# Side-chain changes in a minibinder against a putative antirestriction protein

The target, a putative antirestriction protein from Enterobacterales: MNTQTPAAFHVDRYVKMRFLPMLFSHDYVRAEHNVFLYASRFLSGYDGCEWEFIVLKKGGGFMQPCAAEWHFVSPDNGADLALSAEAAGLVITALVLNHRSWMYDRHDEPELCEHYCQRFRQLLAYAETHCEAAAIFRALD

The starting binder, 79 residues long: MSEKEKKAEEVLEEIIEVLEDEEKRKILREIVEDARDIASLDEILEFGGKVSKEILGRLLTKEEIEEINEILKRNGYSR

The site is mostly helical. It combines the target's nonpolar and aromatic Phe36, Leu37 and Tyr38 with basic residues, including Arg30, Arg41, Arg100 and Arg106. The binder meets it with its second and third helices and the loop between them.

Structures and outcomes here are all computed predictions, not measurements. Each trial makes two changes to the incumbent, the best design so far, and is compared with it.

## The second and third helices

Trial 1 makes E30W and I38D. The predicted verdict is strongly detrimental, with no reliable model of the complex. In the incumbent's second helix, Glu30 rests against target Arg30, while Ile38 packs on target Leu37, Tyr38 and His99. Aspartate puts a charge where a hydrocarbon side chain sat, a likely cost, though the bulky tryptophan may also contribute.

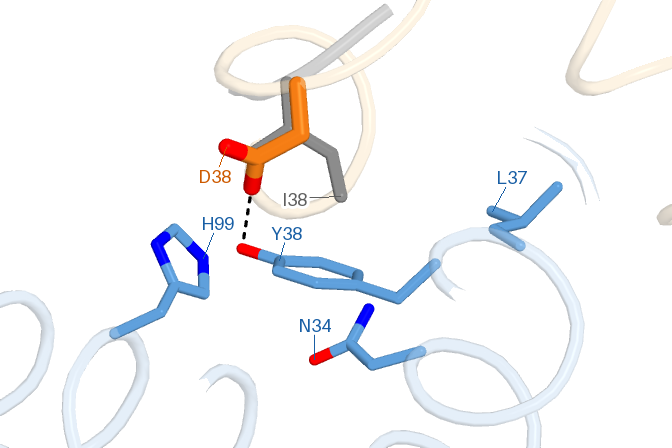
I38D near target Asn34, Leu37, Tyr38 and His99, with the old side chain gray, the new one orange and target residues blue. In every panel, a dashed line is a polar contact in that particular model; the text goes by what most predictions agree on, which may be fewer bonds.

Trial 2 makes F47L and E54K in the third helix. Binding probably persists about unchanged. Leucine keeps the phenylalanine's contact with target Ser40 and adds Arg41. Glu54 only grazed the target, whereas Lys54 lies against target Gly48, and binder Val51 now reaches target Asp47. The extra contacts bring no clear predicted gain, so the incumbent stays.

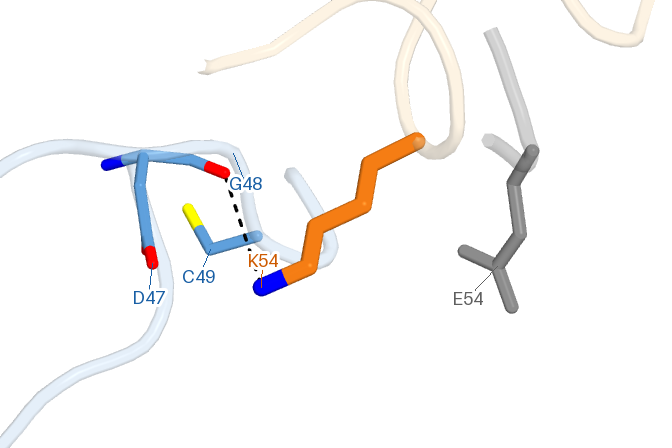
E54K near target Asp47, Gly48 and Cys49, with the old binder laid onto the new pose.

In trial 3, A35R and E43Q together appear to disfavor binding strongly, leaving the pose uncertain. Binder Ala35 sits just within reach of target Leu37, where a long arginine may not fit. Binder Glu43 forms a salt bridge with target Arg41, which neutral glutamine cannot reproduce. Either could explain the result.

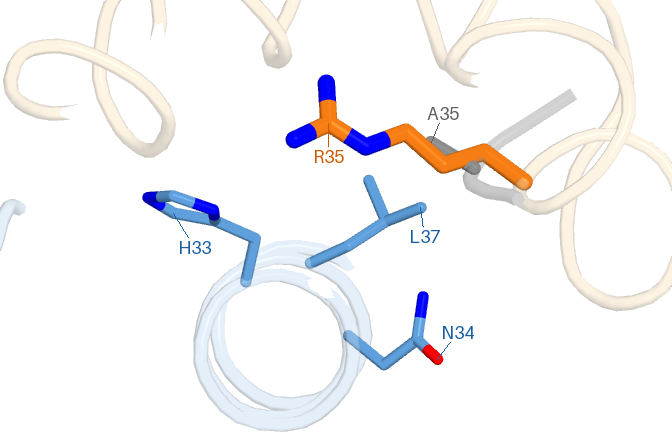
A35R near target His33, Asn34 and Leu37.

Trial 4 pairs F47V with L56R and is expected to weaken the complex. No dependable pose emerges. Valine shortens the side chain that packed on target Ser40. Binder Leu56 has no steady target contact, so any effect of arginine there may be indirect, perhaps through the binder's fold.

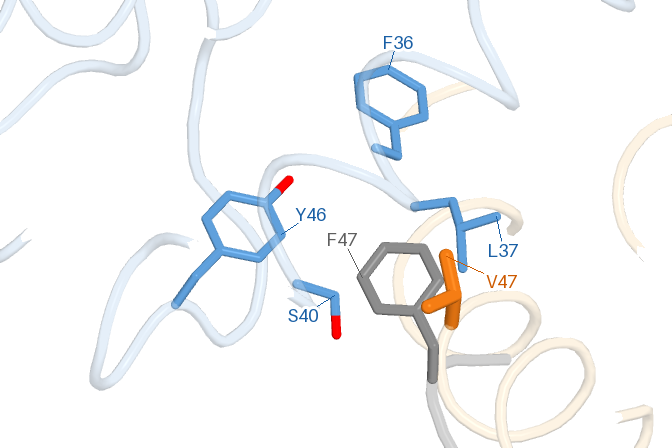
F47V near target Phe36, Leu37, Ser40 and Tyr46.

## The end of the second helix and the loop

Trial 5 makes D37E and A39V. My guess from the prediction is that they strengthen binding. Binder Asp37 contacted target His99 and formed a salt bridge with Arg106. Glutamate, one carbon longer, keeps that bridge and trades His99 for packing on target Met103 and a hydrogen bond to His107. In the loop, Ala39 touched target Leu37, while Val39 leans on Arg41.

Elsewhere, binder Asp34 and Ser52 gain hydrogen bonds to target Asn34 and His33, respectively, while binder Glu30 and Ile31 ease away from target Arg30. Longer reach plausibly helps at both changed positions, and this variant becomes the incumbent.

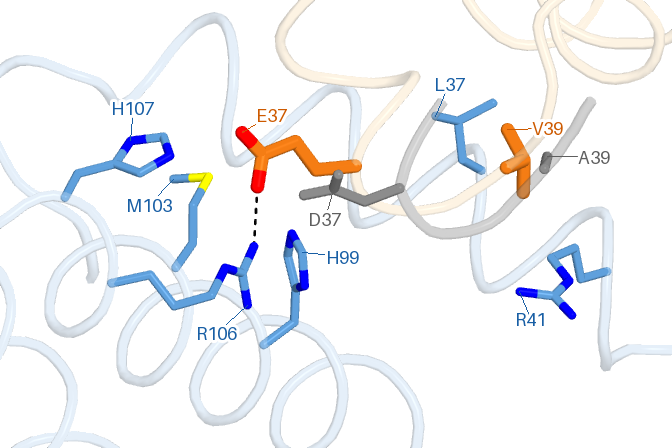
D37E and A39V among target Leu37, Arg41, His99, Met103, Arg106 and His107.

Trial 6 makes V39F and L59F, and the predicted verdict is strongly beneficial. Where valine reached only target Arg41, Phe39 spans Leu37, Tyr38 and Arg41. An aromatic ring suits such a patch, since it can lie against both hydrocarbon and the flat end of an arginine. Binder Phe47 also gains target Arg41, though binder Ile38 loses target Asn34 and Tyr38.

Position 59 makes no steady target contact before or after. Phe39 is therefore the likelier cause, although it is not isolated. Both changes are carried forward.

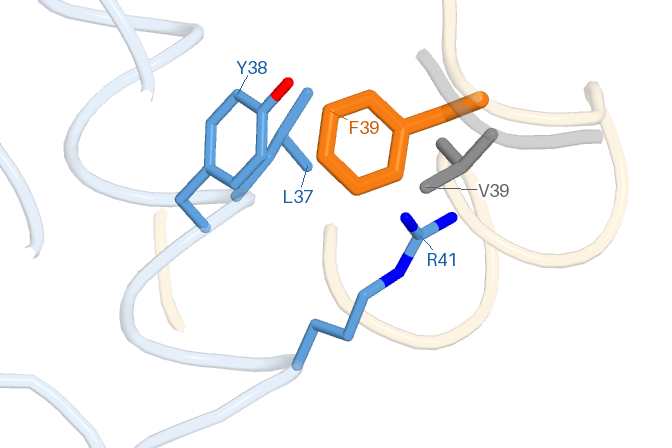
V39F beside target Leu37, Tyr38 and Arg41.

## Helix faces on either side of the loop

Trial 7 makes E30Q and F47V. Binding probably deteriorates sharply. Gln30 packs on target Arg30, which glutamate only brushed, but gives up a negative charge beside it. Val47 retains target Leu37 and Ser40 and exchanges Arg41 for Phe36. Binder Asp34 gains a salt bridge to target Arg30, while binder Glu37 loses target Met103 and its hydrogen bond to His107. Those losses may outweigh the gains, and the incumbent stays.

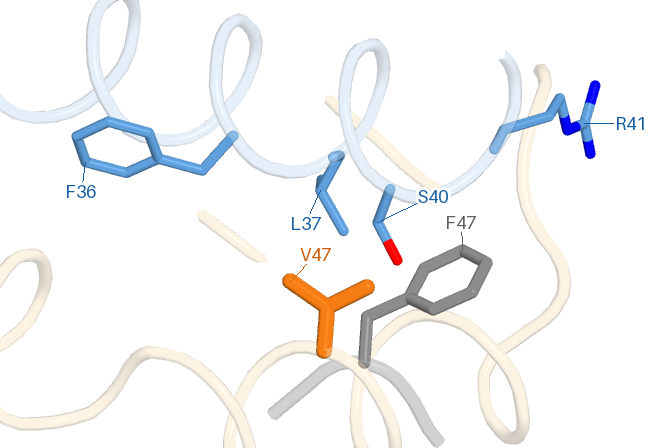
F47V near target Phe36, Leu37, Ser40 and Arg41.

In trial 8, A35Q with E54R appears to disfavor binding heavily, and the binder cannot be placed with confidence. Its Ala35 lightly touches target His33, Asn34 and Leu37, and its Glu54 grazes target Phe36. As in trial 3, a larger residue at 35 may crowd the interface, though the charge reversal at 54 could also matter.

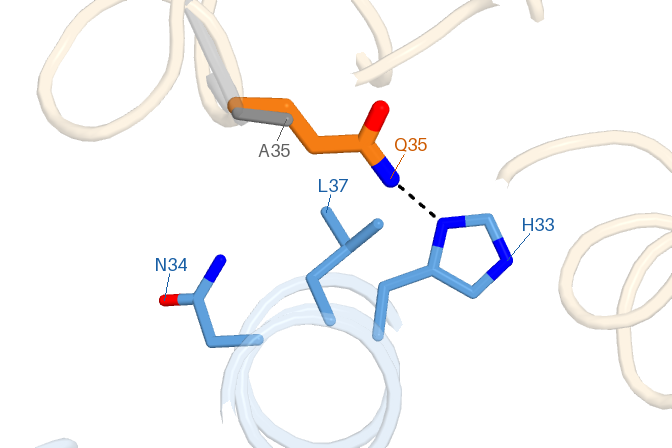
A35Q near target His33, Asn34 and Leu37.

Trial 9 combines F47M and V51T, which are expected to weaken the complex. Methionine keeps target Leu37 and Ser40 but loses Arg41. Threonine packs on target Phe36 as valine did, but replaces a methyl with a hydroxyl, perhaps a poorer neighbor for the ring. The contacts change too little to settle the cause, and neither change is kept.

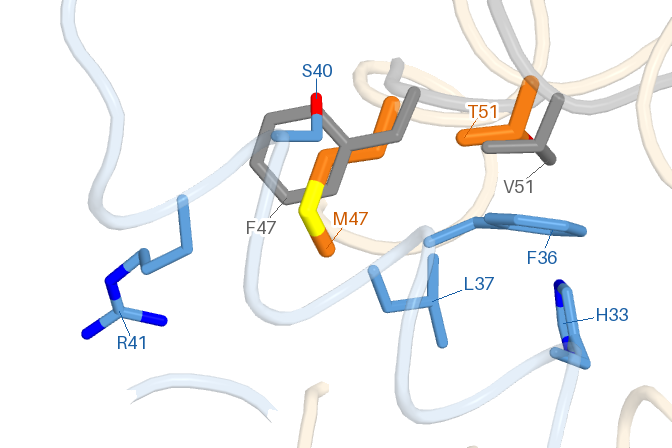
F47M and V51T near target His33, Phe36, Leu37, Ser40 and Arg41.

## The loop and the outer contacts

Trial 10 makes F39L and K50R. My guess is that they weaken binding greatly, and the predicted pose is unreliable. Leucine remains nonpolar but lacks the flat ring that covered target Leu37, Tyr38 and Arg41. Binder Lys50 hydrogen-bonds to the backbone of target Tyr46 and packs on Asp47. Arginine preserves the charge but may not match that geometry.

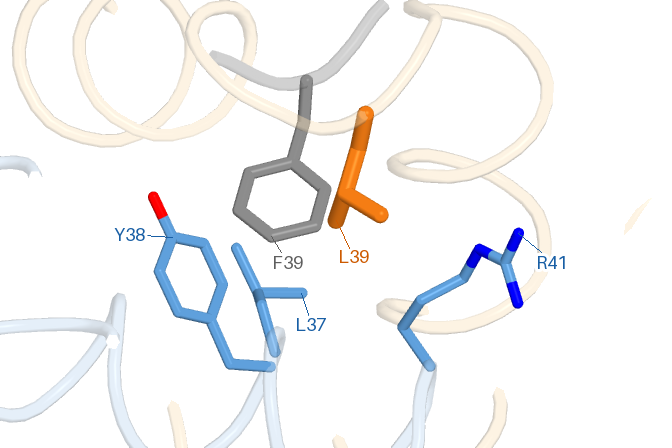
F39L beside target Leu37, Tyr38 and Arg41.

Trial 11 makes F39L and I55E. The computed verdict is strongly detrimental, again without a trustworthy pose. Binder Ile55 packs on target Glu32, His33 and Phe36, so glutamate would set a negative charge beside both an acid and a nonpolar ring. The loss of the ring at 39 is an equally plausible cause.

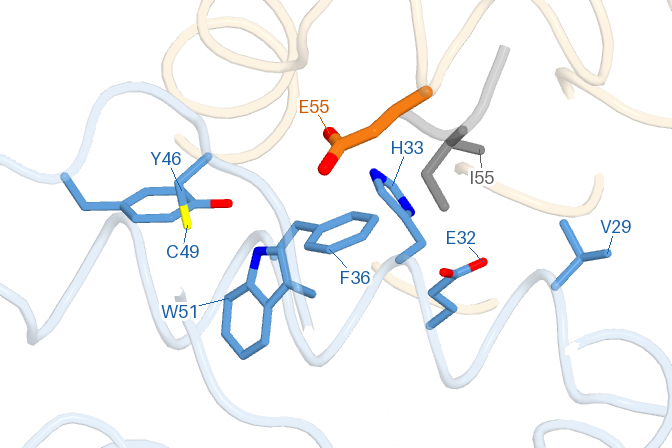
I55E near target Glu32, His33 and Phe36, with the variant laid onto the earlier design's pose.

Trial 12 makes E30Q and D34Q. Binding probably deteriorates severely, and no convincing complex is modelled. Binder Asp34 packs on target Arg30 and forms a salt bridge with Arg100, while binder Glu30 lies at the fringe of Arg30. Neutralizing both acids presumably spoils the charge match with this basic patch.

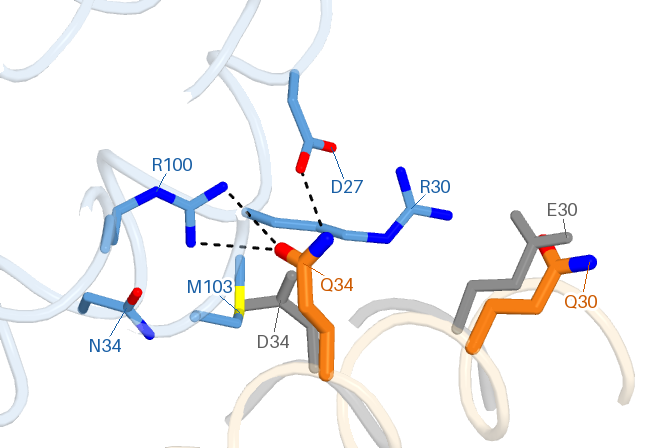
D34Q and E30Q near target Arg30, Asn34, Arg100 and Met103.

In trial 13, F39I and I55N appear to disfavor binding strongly. Ile39 holds target Tyr38 and Arg41 but misses Leu37. Asn55 merely skims target His33 and Phe36, where isoleucine packed, and binder Val51 also loses Phe36. New contacts with target Arg30 do not seem to compensate for the thinner nonpolar packing.

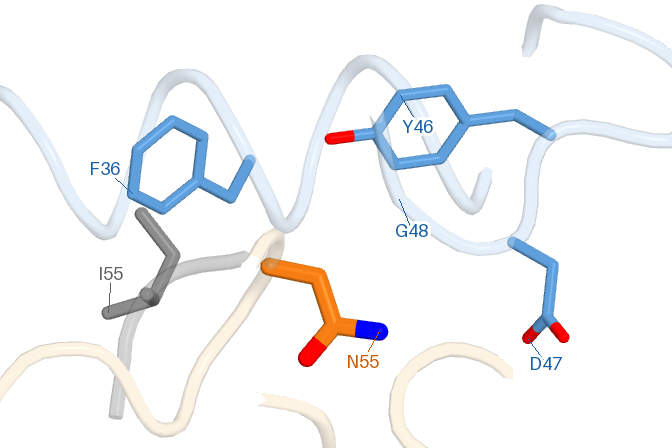
I55N near target Phe36, Tyr46, Asp47 and Gly48, with the old binder laid onto the new pose.

Trial 14 makes E30K and F39H, which are expected to weaken the complex greatly. The binder's placement is unresolved. Lysine brings a positive charge toward target Arg30. Histidine keeps a ring at 39, but a smaller, more polar one that probably suits target Leu37 and Tyr38 less well. The incumbent stands.

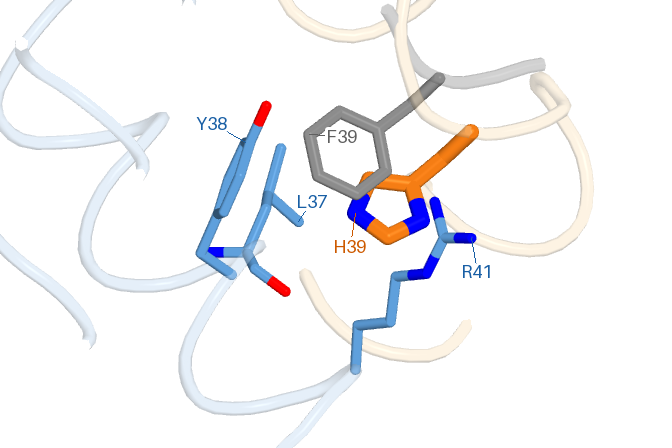
F39H beside target Leu37, Tyr38 and Arg41.

## Around target His33

Trial 15 makes A35F and R58H. My guess is that they weaken binding sharply, with the prediction offering no firm pose. Phenylalanine adds bulk where binder Ala35 approaches target His33, Asn34 and Leu37. Histidine, shorter and mostly neutral, is unlikely to maintain the salt bridge from binder Arg58 to target Glu32.

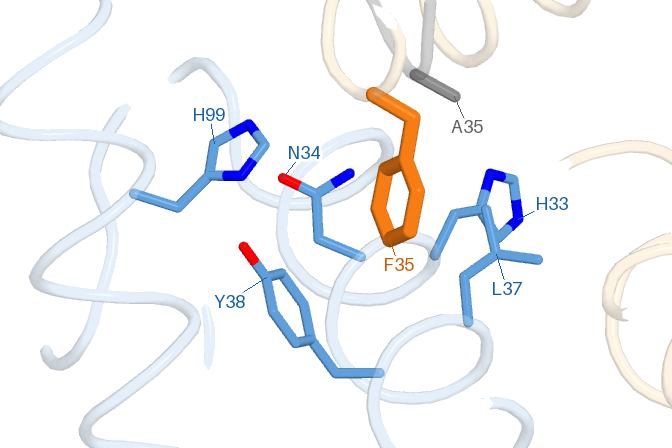
A35F near target His33, Asn34, Leu37, Tyr38 and His99.

Trial 16 makes F47V and G48D, and the predicted verdict is beneficial. Val47 keeps target Leu37 and trades Ser40 and Arg41 for Phe36. Gly48 had no steady target contact, whereas Asp48 hydrogen-bonds to target His33. Both changes are kept.

F47V also featured in trials 4 and 7, where predicted binding fell, so its partner change seems to matter. The new hydrogen bond is a reasonable explanation here, but G48D is never tested alone.

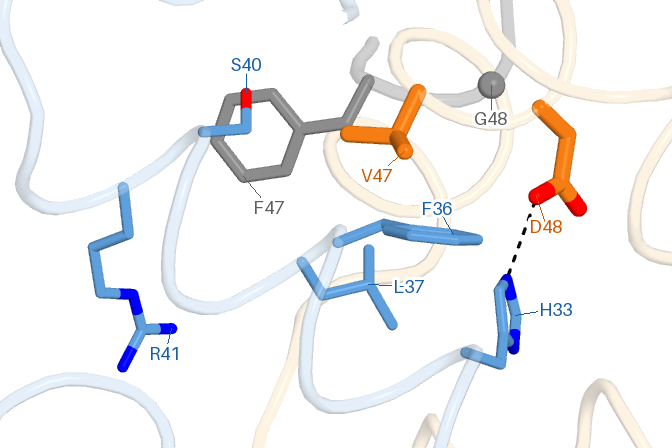
F47V and G48D near target His33, Phe36, Leu37, Ser40 and Arg41.

## The whole interface

The best design comes from trial 16 and differs from the start by D37E, A39F, F47V, G48D and L59F. It is predicted to bind far better than the starting design, with a confidently modelled interface.

Its sequence: MSEKEKKAEEVLEEIIEVLEDEEKRKILREIVEDAREIFSLDEILEVDGKVSKEILGRFLTKEEIEEINEILKRNGYSR

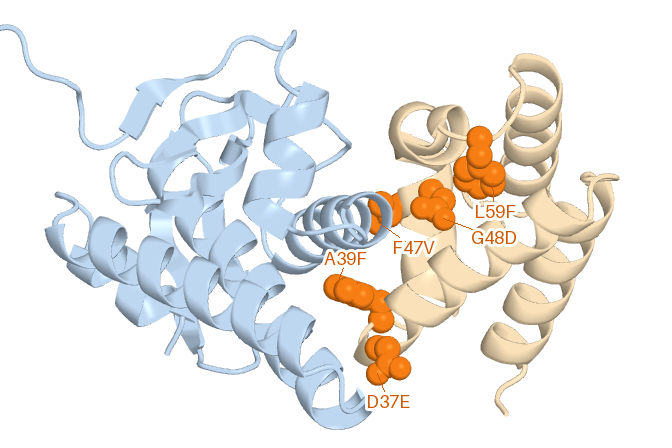
The whole final complex, with the target pale blue, the binder pale orange and side chains that differ from the start as orange spheres.

Because all changes come in pairs, preferences at single positions are inferences. The predictions favor a nonpolar center, with binder Phe39 across target Leu37, Tyr38 and Arg41, and binder Ile38 against target His99. Binder Val47, Val51 and Ile55 cover target Phe36, although position 47 seems to depend on context.

Around that center, they favor complementary polar groups. Binder Asp34, Glu37 and Glu43 pair with target Arg100, Arg106 and Arg41, respectively, and Glu37 also reaches target Met103 and His107. Binder Asp48 bonds to target His33, binder Arg58 pairs with target Glu32, and binder Lys50 lies against target Asp47.

The predictions argue against enlarging binder Ala35, replacing Phe39 with leucine, isoleucine or histidine, putting polar side chains at 38 or 55, and removing the acids that face the target's arginines, including Glu30.